Q: The target is a HEPN domain-containing protein from Vibrio.

Target sequence: MINKQFDDMSVNPRYWQNKSRDLFRSARVLWKAMKEDSSLSVSCYATYKMLMGMSFEALLKGLLISSQEVAISDLATHNLVELAKDSGLNLTKNENKIFTVLTDYILWAGKYPIPKNSRQLQQHRTTTSVTEQRKVKFGDLDVNEPNGALDFDNLKPMWLKISKMY

Starting minibinder: GMVPFSFADLIPGIRAPGYENIFTVTVPEDATPEEKAKTQLKLARELAKRGKRFDLKIAEVLLEDMIKHNKYYVEEYKEILEEIRRLLKQ

Co-folded model of the target and the binder:
Amino acid sequence: MINKQFDDMSVNPRYWQNKSRDLFRSARVLWKAMKEDSSLSVSCYATYKMLMGMSFEALLKGLLISSQEVAISDLATHNLVELAKDSGLNLTKNENKIFTVLTDYILWAGKYPIPKNSRQLQQHRTTTSVTEQRKVKFGDLDVNEPNGALDFDNLKPMWLKISKMY
Amino acid sequence: GMVPFSFADLIPGIRAPGYENIFTVTVPEDATPEEKAKTQLKLARELAKRGKRFDLKIAEVLLEDMIKHNKYYVEEYKEILEEIRRLLKQ
């Protein structure tokens, strides 16, 4: 009984799409709260990025299931760039950078203070700087300020595009 | 060389790095904690001059953490925090 239910669920992309939509809506709720309360912008931003990353992960896994026969082992990855490639997406350079950052939030940055080693921490800092920041001068200071690349309104069009490929 | 540096890097163990990368300043790699705190104080003052409400709200939270946990320039951090709170009330 349970094995049959599992098998039936495992080939139905609708379950993945619905899970993705739930995560997407959860991230939107958190984003709205963050815009309304600046203290949440500080404390919740990593969690917001994790929820968006997990939403894309579920969406891409469902797309993969809908477009081809896949083994359960093919769904064990959390790497959004790999999932996008396997699902037939041609990511732009910016989309690739965004999915690279969000993958870190799925793997560790949304839930743990450090990754497995210092090389991963250094790579994360480099990737987030290249993706989420721009260089400016404030007086005589060289500052990297946020560029809004991972704002909900900027990620929403990507999510909708992939959702329409079902 | 020069490396990016954020408020979280001054008070290790208080905030995880994934958020604080929103605003960083570059500093010499061998900068002391006191030199880093001075640079972050200059950043807070520049944010106050710019007066963008979103930036001011983020700075308020981070300055509260700095006052609690950083030992350098505490009175100057309190002064800039009061200025930022005043700007947020307009």

A: All structures and binding changes here are computational predictions, not measurements.

Q: The binder's Val25 grazes target residues 141–143, Glu46 rests on the target's Phe138, and Ile58 brushes its Val42. What's the predicted binding outcome of V25I + E46P + I58F?

A: A reduction. Ile25 sits closer against the target's Leu141 and Val143, Pro46 keeps Phe138, and Phe58 meets Val42. Proline may distort the binder's second helix, but no mutation is isolated.

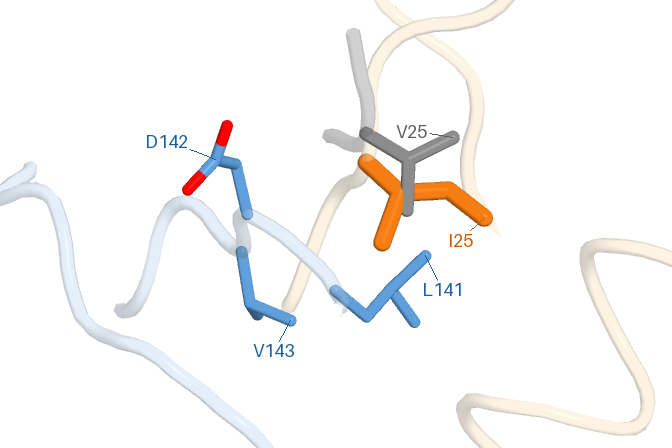
V25I near target Leu141, Asp142 and Val143, with the old side chain gray, the new one orange and target residues blue. Throughout, dashed lines are the polar contacts of just the one model drawn; the description keeps to bonds found in a majority of the models.

Q: The binder's loop residue Arg15 lies against the target's Val42. Does R15A leave predicted binding intact?

A: Yes, essentially untouched. Ala15 meets the target's Pro113, and binder Pro17 reaches Trp108, so the loop seems able to find substitute contacts.

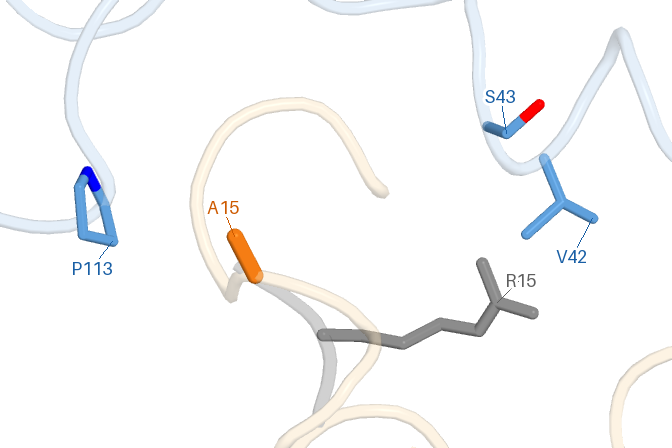
R15A with target Val42, Ser43 and Pro113.

Q: Binder Asn21 hydrogen-bonds to the target's Thr128 and Gln133, Phe23 contacts its Phe138, Glu145 and Pro146, and Phe54 skims its Ser41. Is N21S + F23R + F54L better, worse or a tie?

A: A predicted tie. Ser21 bonds to the backbone of Ser41, Arg23 keeps Phe138 and forms a salt bridge with Glu145, and Leu54 stays peripheral. Losses elsewhere, including binder Asp9's salt bridge to target Arg125, may cancel the gains.

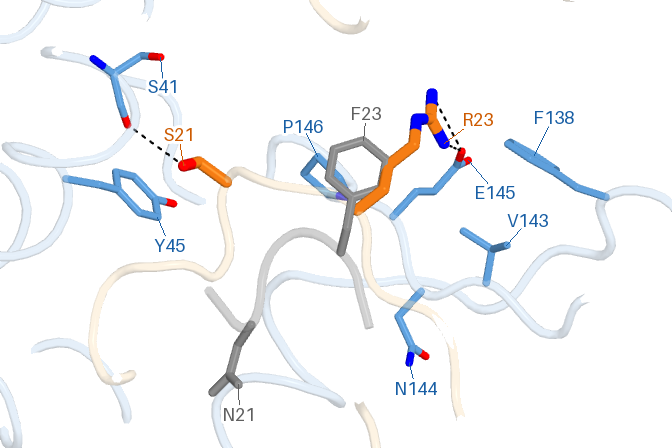
F23R and N21S with target Ser41, Tyr45, Phe138 and Glu145.

Q: Lys42, in the binder's second helix, leans on the target's Leu141. Would you expect K42R to make a stronger or weaker binder?

A: Neither; the prediction is comparable to before. Arg42 keeps Leu141 and adds a salt bridge to the target's Asp140, perhaps worth little because water competes for both charges.

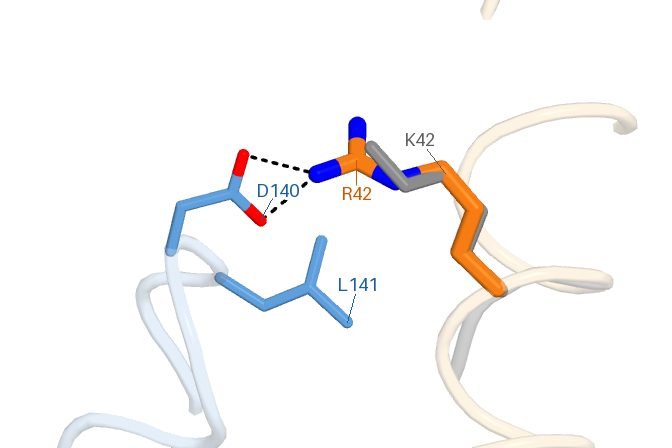
K42R with target Asp140 and Leu141.

Q: Binder Asp9 pairs with the target's Arg125, Tyr19 covers its Ser41, Val42 and Tyr45, and Glu46 meets its Phe138. Would D9F + Y19V + E46D be preferred over the current lead?

A: No, the lead is predicted to bind better. Phe9 finds no lasting partner, Val19 moves to the target's Ala46 and Ala109, and Asp46 retains Phe138. Losing the salt bridge or the tyrosine ring could hurt, as could shortening Glu46.

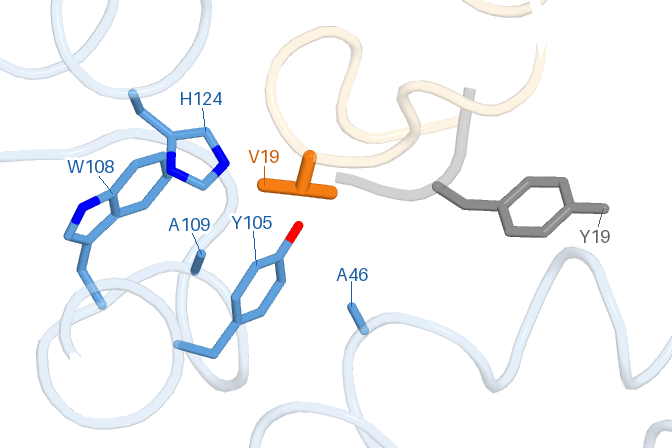
Y19V with target Ala46, Trp108 and Ala109, the old binder laid onto the new pose.

Q: The binder's Leu43 and Leu47 both contact the target's Phe138, Leu43 also meets its Val143, and Ile58 brushes its Val42. Is L43R + L47F + I58Y likely to strengthen binding?

A: No, predicted binding is far weaker, and the candidate cannot be placed reliably, so its contacts are unknown. Burying a charge at position 43 against hydrophobic residues is a plausible but unproven cause.

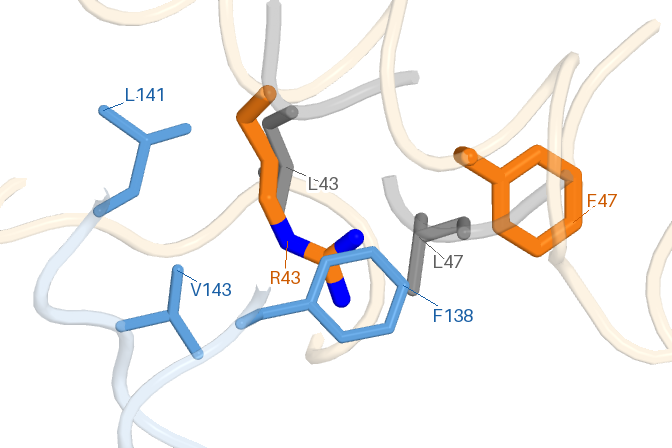
L43R and L47F with target Phe138, Leu141 and Val143.

Q: Binder Thr24 hydrogen-bonds to the target's Asn144, including backbone to backbone. What's the predicted outcome of T24Q?

A: No meaningful shift. Gln24 preserves that bonding, probably because backbone pairing can accommodate either polar side chain.

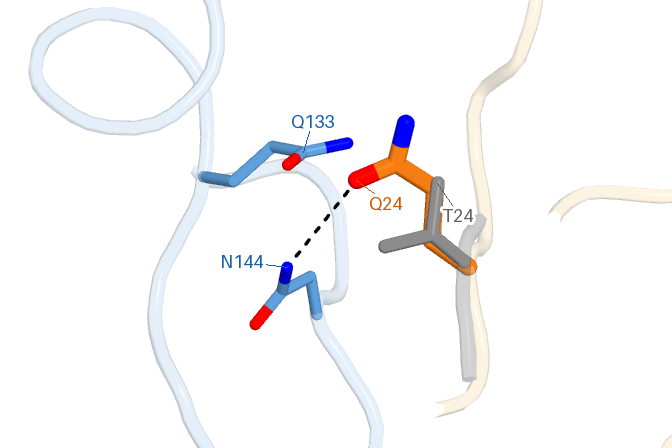
T24Q with target Gln133 and Asn144.

Q: Binder Ile22 touches the target's Tyr45 and Pro146, Leu47 its Phe138, and Val61 its Val42. Does I22V + L47F + V61L leave binding intact?

A: Yes, essentially untouched in the prediction. Val22 loses both contacts, Phe47 keeps Phe138, and Leu61 spans the target's Ser39 and Val42. Since L47F is tolerated here, the previous large drop more likely involves L43R or I58Y.

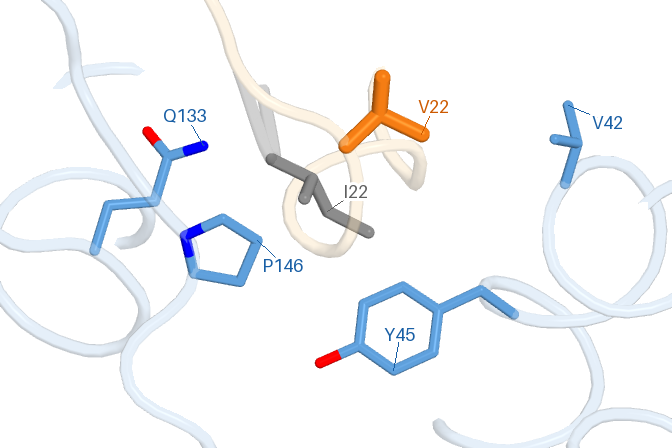
I22V with target Val42, Tyr45, Gln133 and Pro146.

Q: Binder Glu46 rests on the target's Phe138. How would you tag E46D alone: better, worse or tie?

A: Worse, as modelled. Asp46 still touches Phe138, while binder Ile22 slips off the target's Tyr45 and Pro146. The shorter side chain may hold its charge awkwardly near the ring.

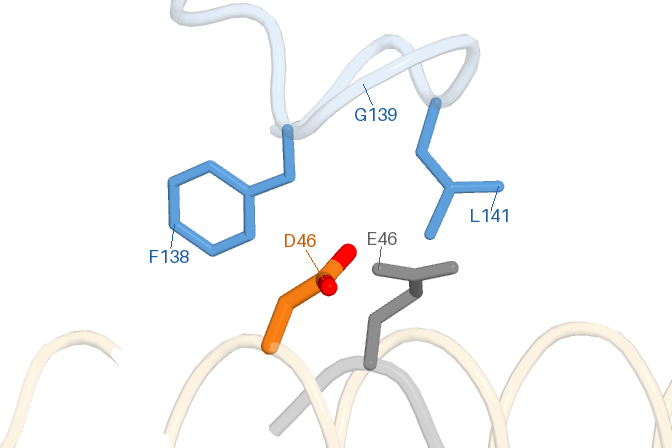
E46D with target Phe138, Gly139 and Leu141.

Q: E46G removes that same side chain from beside Phe138. Would you call the result stronger or weaker?

A: Neither; predicted binding is comparable. Gly46 hardly reaches Phe138, and binder Val25 settles against the target's Leu141. Ile22 loses the same contacts as with aspartate, so those losses don't explain that penalty. Aspartate itself seems unfavorable, while glutamate is dispensable.

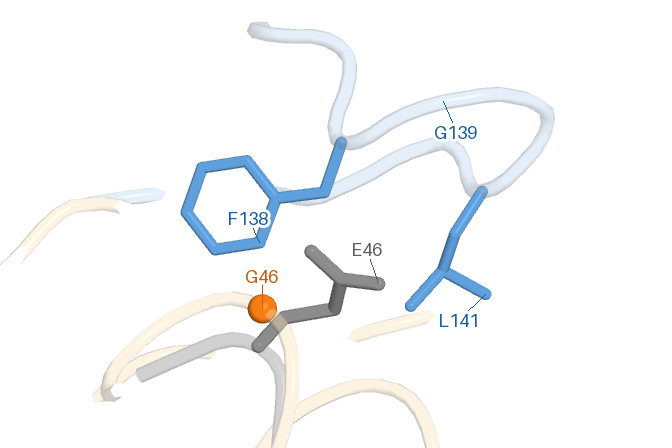
E46G with target Phe138, Gly139 and Leu141.

Q: Binder Pro17 skims the target's Pro113, Leu121 and Arg125, Phe23 contacts its Phe138, Glu145 and Pro146, and Glu46 shares Phe138. Would P17E + F23W + E46P be preferred over the current lead?

A: No, the lead is expected to bind better. The pose shifts, Glu17 makes only glancing contacts, and Trp23 loses Phe138, though Pro46 keeps it. Proline in a helix is again suspect, but again has company.

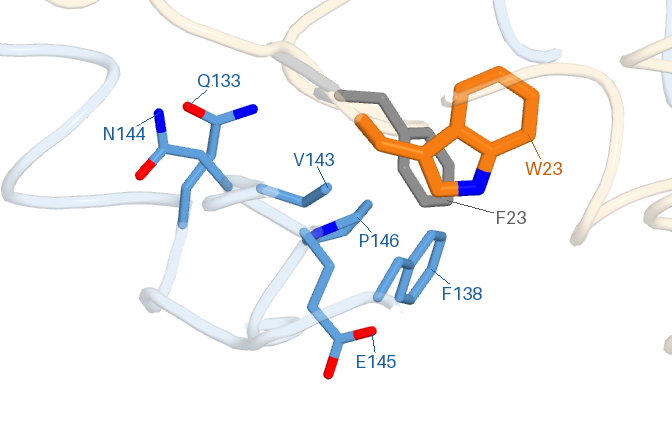
F23W with target Phe138, Glu145 and Pro146.

Q: Besides touching the target's Tyr45 and Pro146, binder Ile22 bonds through its backbone to Gln133. Is I22V alone likely to strengthen binding?

A: No, it is predicted to be neutral. Val22 keeps only the backbone bond, suggesting that the side-chain contacts add little.

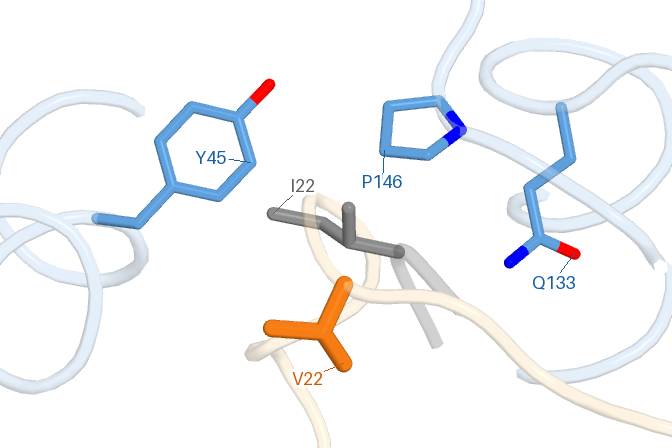
I22V with target Tyr45, Gln133 and Pro146.

Q: The current lead is still the starting design, whose Phe54, in the third helix, just grazes the target's Ser41. What's the binding outcome of F54S?

A: A predicted improvement, and this becomes the current lead. Ser54 has no steady target contact, but binder Glu20 gains a salt bridge to the target's Lys49 and a hydrogen bond to Tyr105, and binder Pro17 meets Trp108. Removing an underused ring may let the binder settle differently. Those contacts also appear in the tied candidate containing F54L, however, so they are not the full explanation.

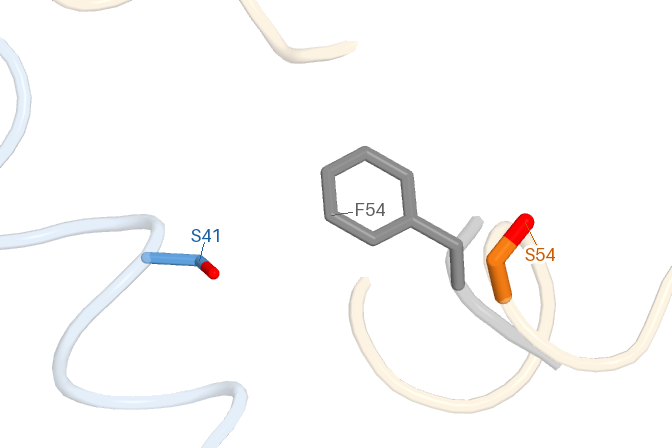
F54S with target Ser41.

Q: Binder Arg15 now bonds through its backbone to the target's Arg125, with their positive charges close together. Does R15Q leave binding intact?

A: Yes, and it improves predicted binding, so it joins F54S in the current lead. Gln15 touches Arg125 lightly, and binder Pro17 gains the target's Leu121. Relief of charge repulsion is the likely reason. R15A may have been neutral because Arg15 sits differently in the starting design.

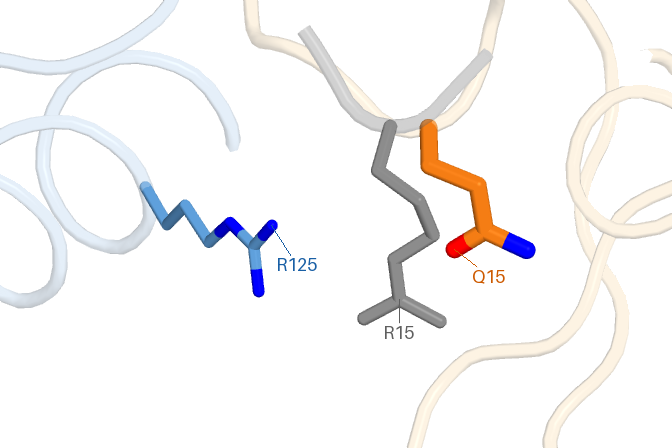
R15Q with target Arg125.

Q: Binder Glu20 pairs with the target's Lys49 and lies against its Thr128 and Glu132, Glu46 meets its Phe138, and Leu62 covers its Val42. Is E20D + E46K + L62D better, worse or a tie?

A: Far worse in the prediction. Asp20 loses the salt bridge while staying near negative Glu132, Asp62 leaves Val42, and Lys46 touches Phe138 and Leu141. Both the lost charge pair and the lost hydrophobic contact could matter, but their shares are unknown.

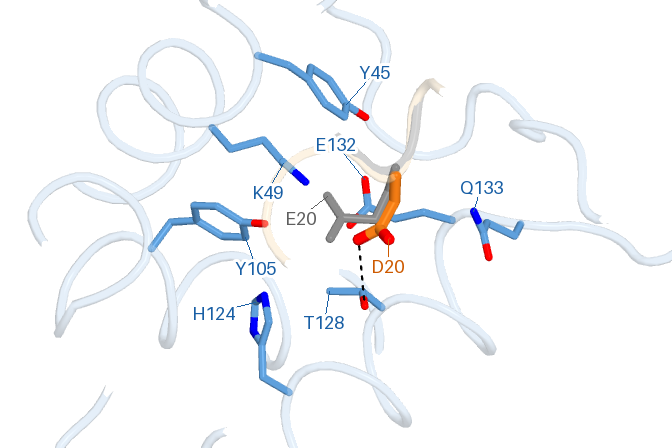
E20D with target Lys49, Thr128 and Glu132.

Q: Binder Phe23 nestles among the target's Phe138, Val143, Glu145 and Pro146, Thr24 bonds to its Asn144, and Thr39 brushes its Leu141. Would F23H + T24Q + T39S give a stronger or weaker binder?

A: Stronger, as predicted, and all three enter the current lead. His23 keeps those neighbors and hydrogen-bonds to Glu145. Gln24 retains the backbone pairing and bonds to the target's Gln133, while Ser39 stays marginal. Histidine plausibly suits this partly polar site, and T24Q alone was neutral earlier, but no single mutation can take the credit.

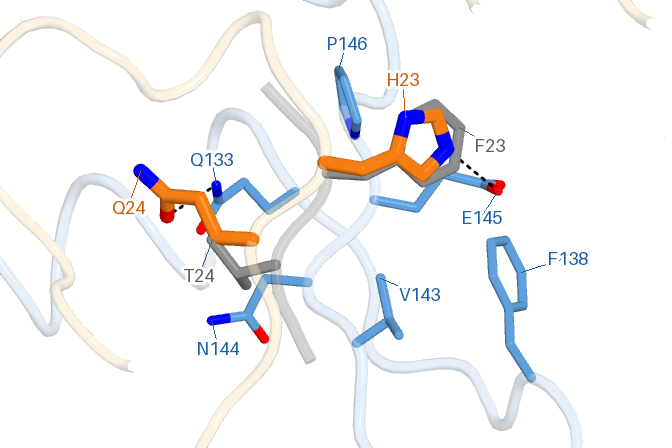
F23H and T24Q with target Gln133, Phe138, Asn144 and Glu145.

Q: Binder Val25 contacts the target's Leu141, Thr26 bonds to its Asp142 through both backbone and side chain, and Glu46 meets its Phe138. Is V25K + T26V + E46K likely to strengthen binding?

A: No, it is predicted to weaken it. Val26 keeps the backbone pairing but lacks the hydroxyl for the other bond, and both lysines lie against hydrophobic Leu141. Either feature could contribute.

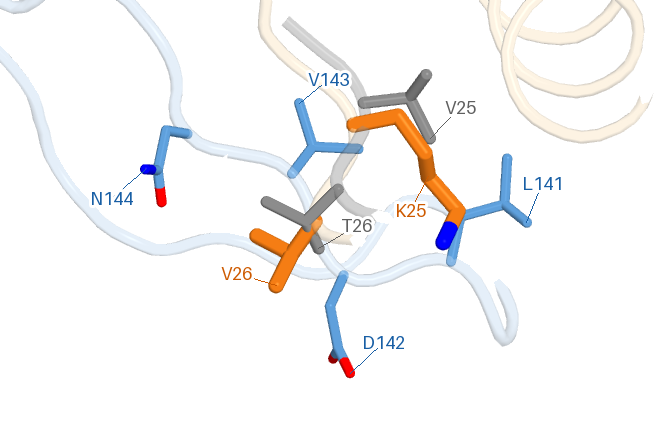
T26V and V25K with target Leu141, Asp142 and Val143.

Q: Which design comes out best overall?

A: The one carrying R15Q + F23H + T24Q + T39S + F54S. It is predicted to bind far better than the start, with a confidently modelled interface.

Final sequence: GMVPFSFADLIPGIQAPGYENIHQVTVPEDATPEEKAKSQLKLARELAKRGKRSDLKIAEVLLEDMIKHNKYYVEEYKEILEEIRRLLKQ

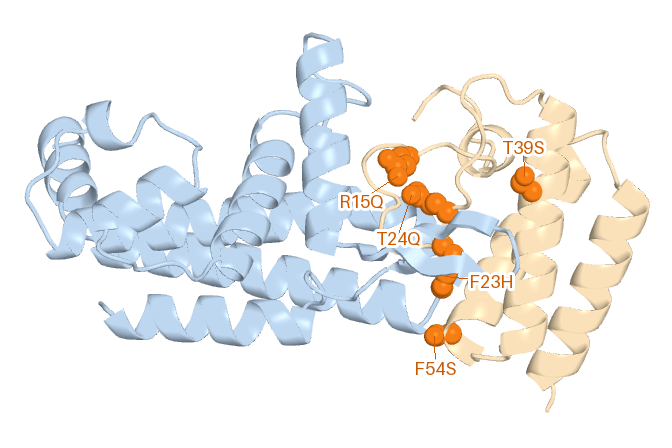
The final complex, with the target pale blue, the binder pale orange and the side chains that differ from the start as orange spheres.

Q: What does this target want from a binder?

A: The predictions favor a binder loop whose positions 24 and 26 pair with the backbone of the target's Asn144 and Asp142. Around that strand, they favor hydrophobic binder residues, with Val25 against the target's Leu141 and Leu43 against its Phe138 and Val143. The best combination adds hydrogen bonds from the binder's His23, Gln24 and Thr26.

Elsewhere, the favored design has Glu20 long enough to reach the target's Lys49, and Tyr19 and Leu62 covering its Val42, though the evidence for these side chains, as for Val25 and Leu43, comes from combined mutations. The clearest individual gains come from a small polar residue at binder position 54 and then a neutral one at 15, beside the target's Arg125.

The predictions disfavor aspartate at binder position 46. Less certainly, they disfavor proline or lysine there, a shorter acid at 20, and charges at the hydrophobic positions 25, 43 and 62.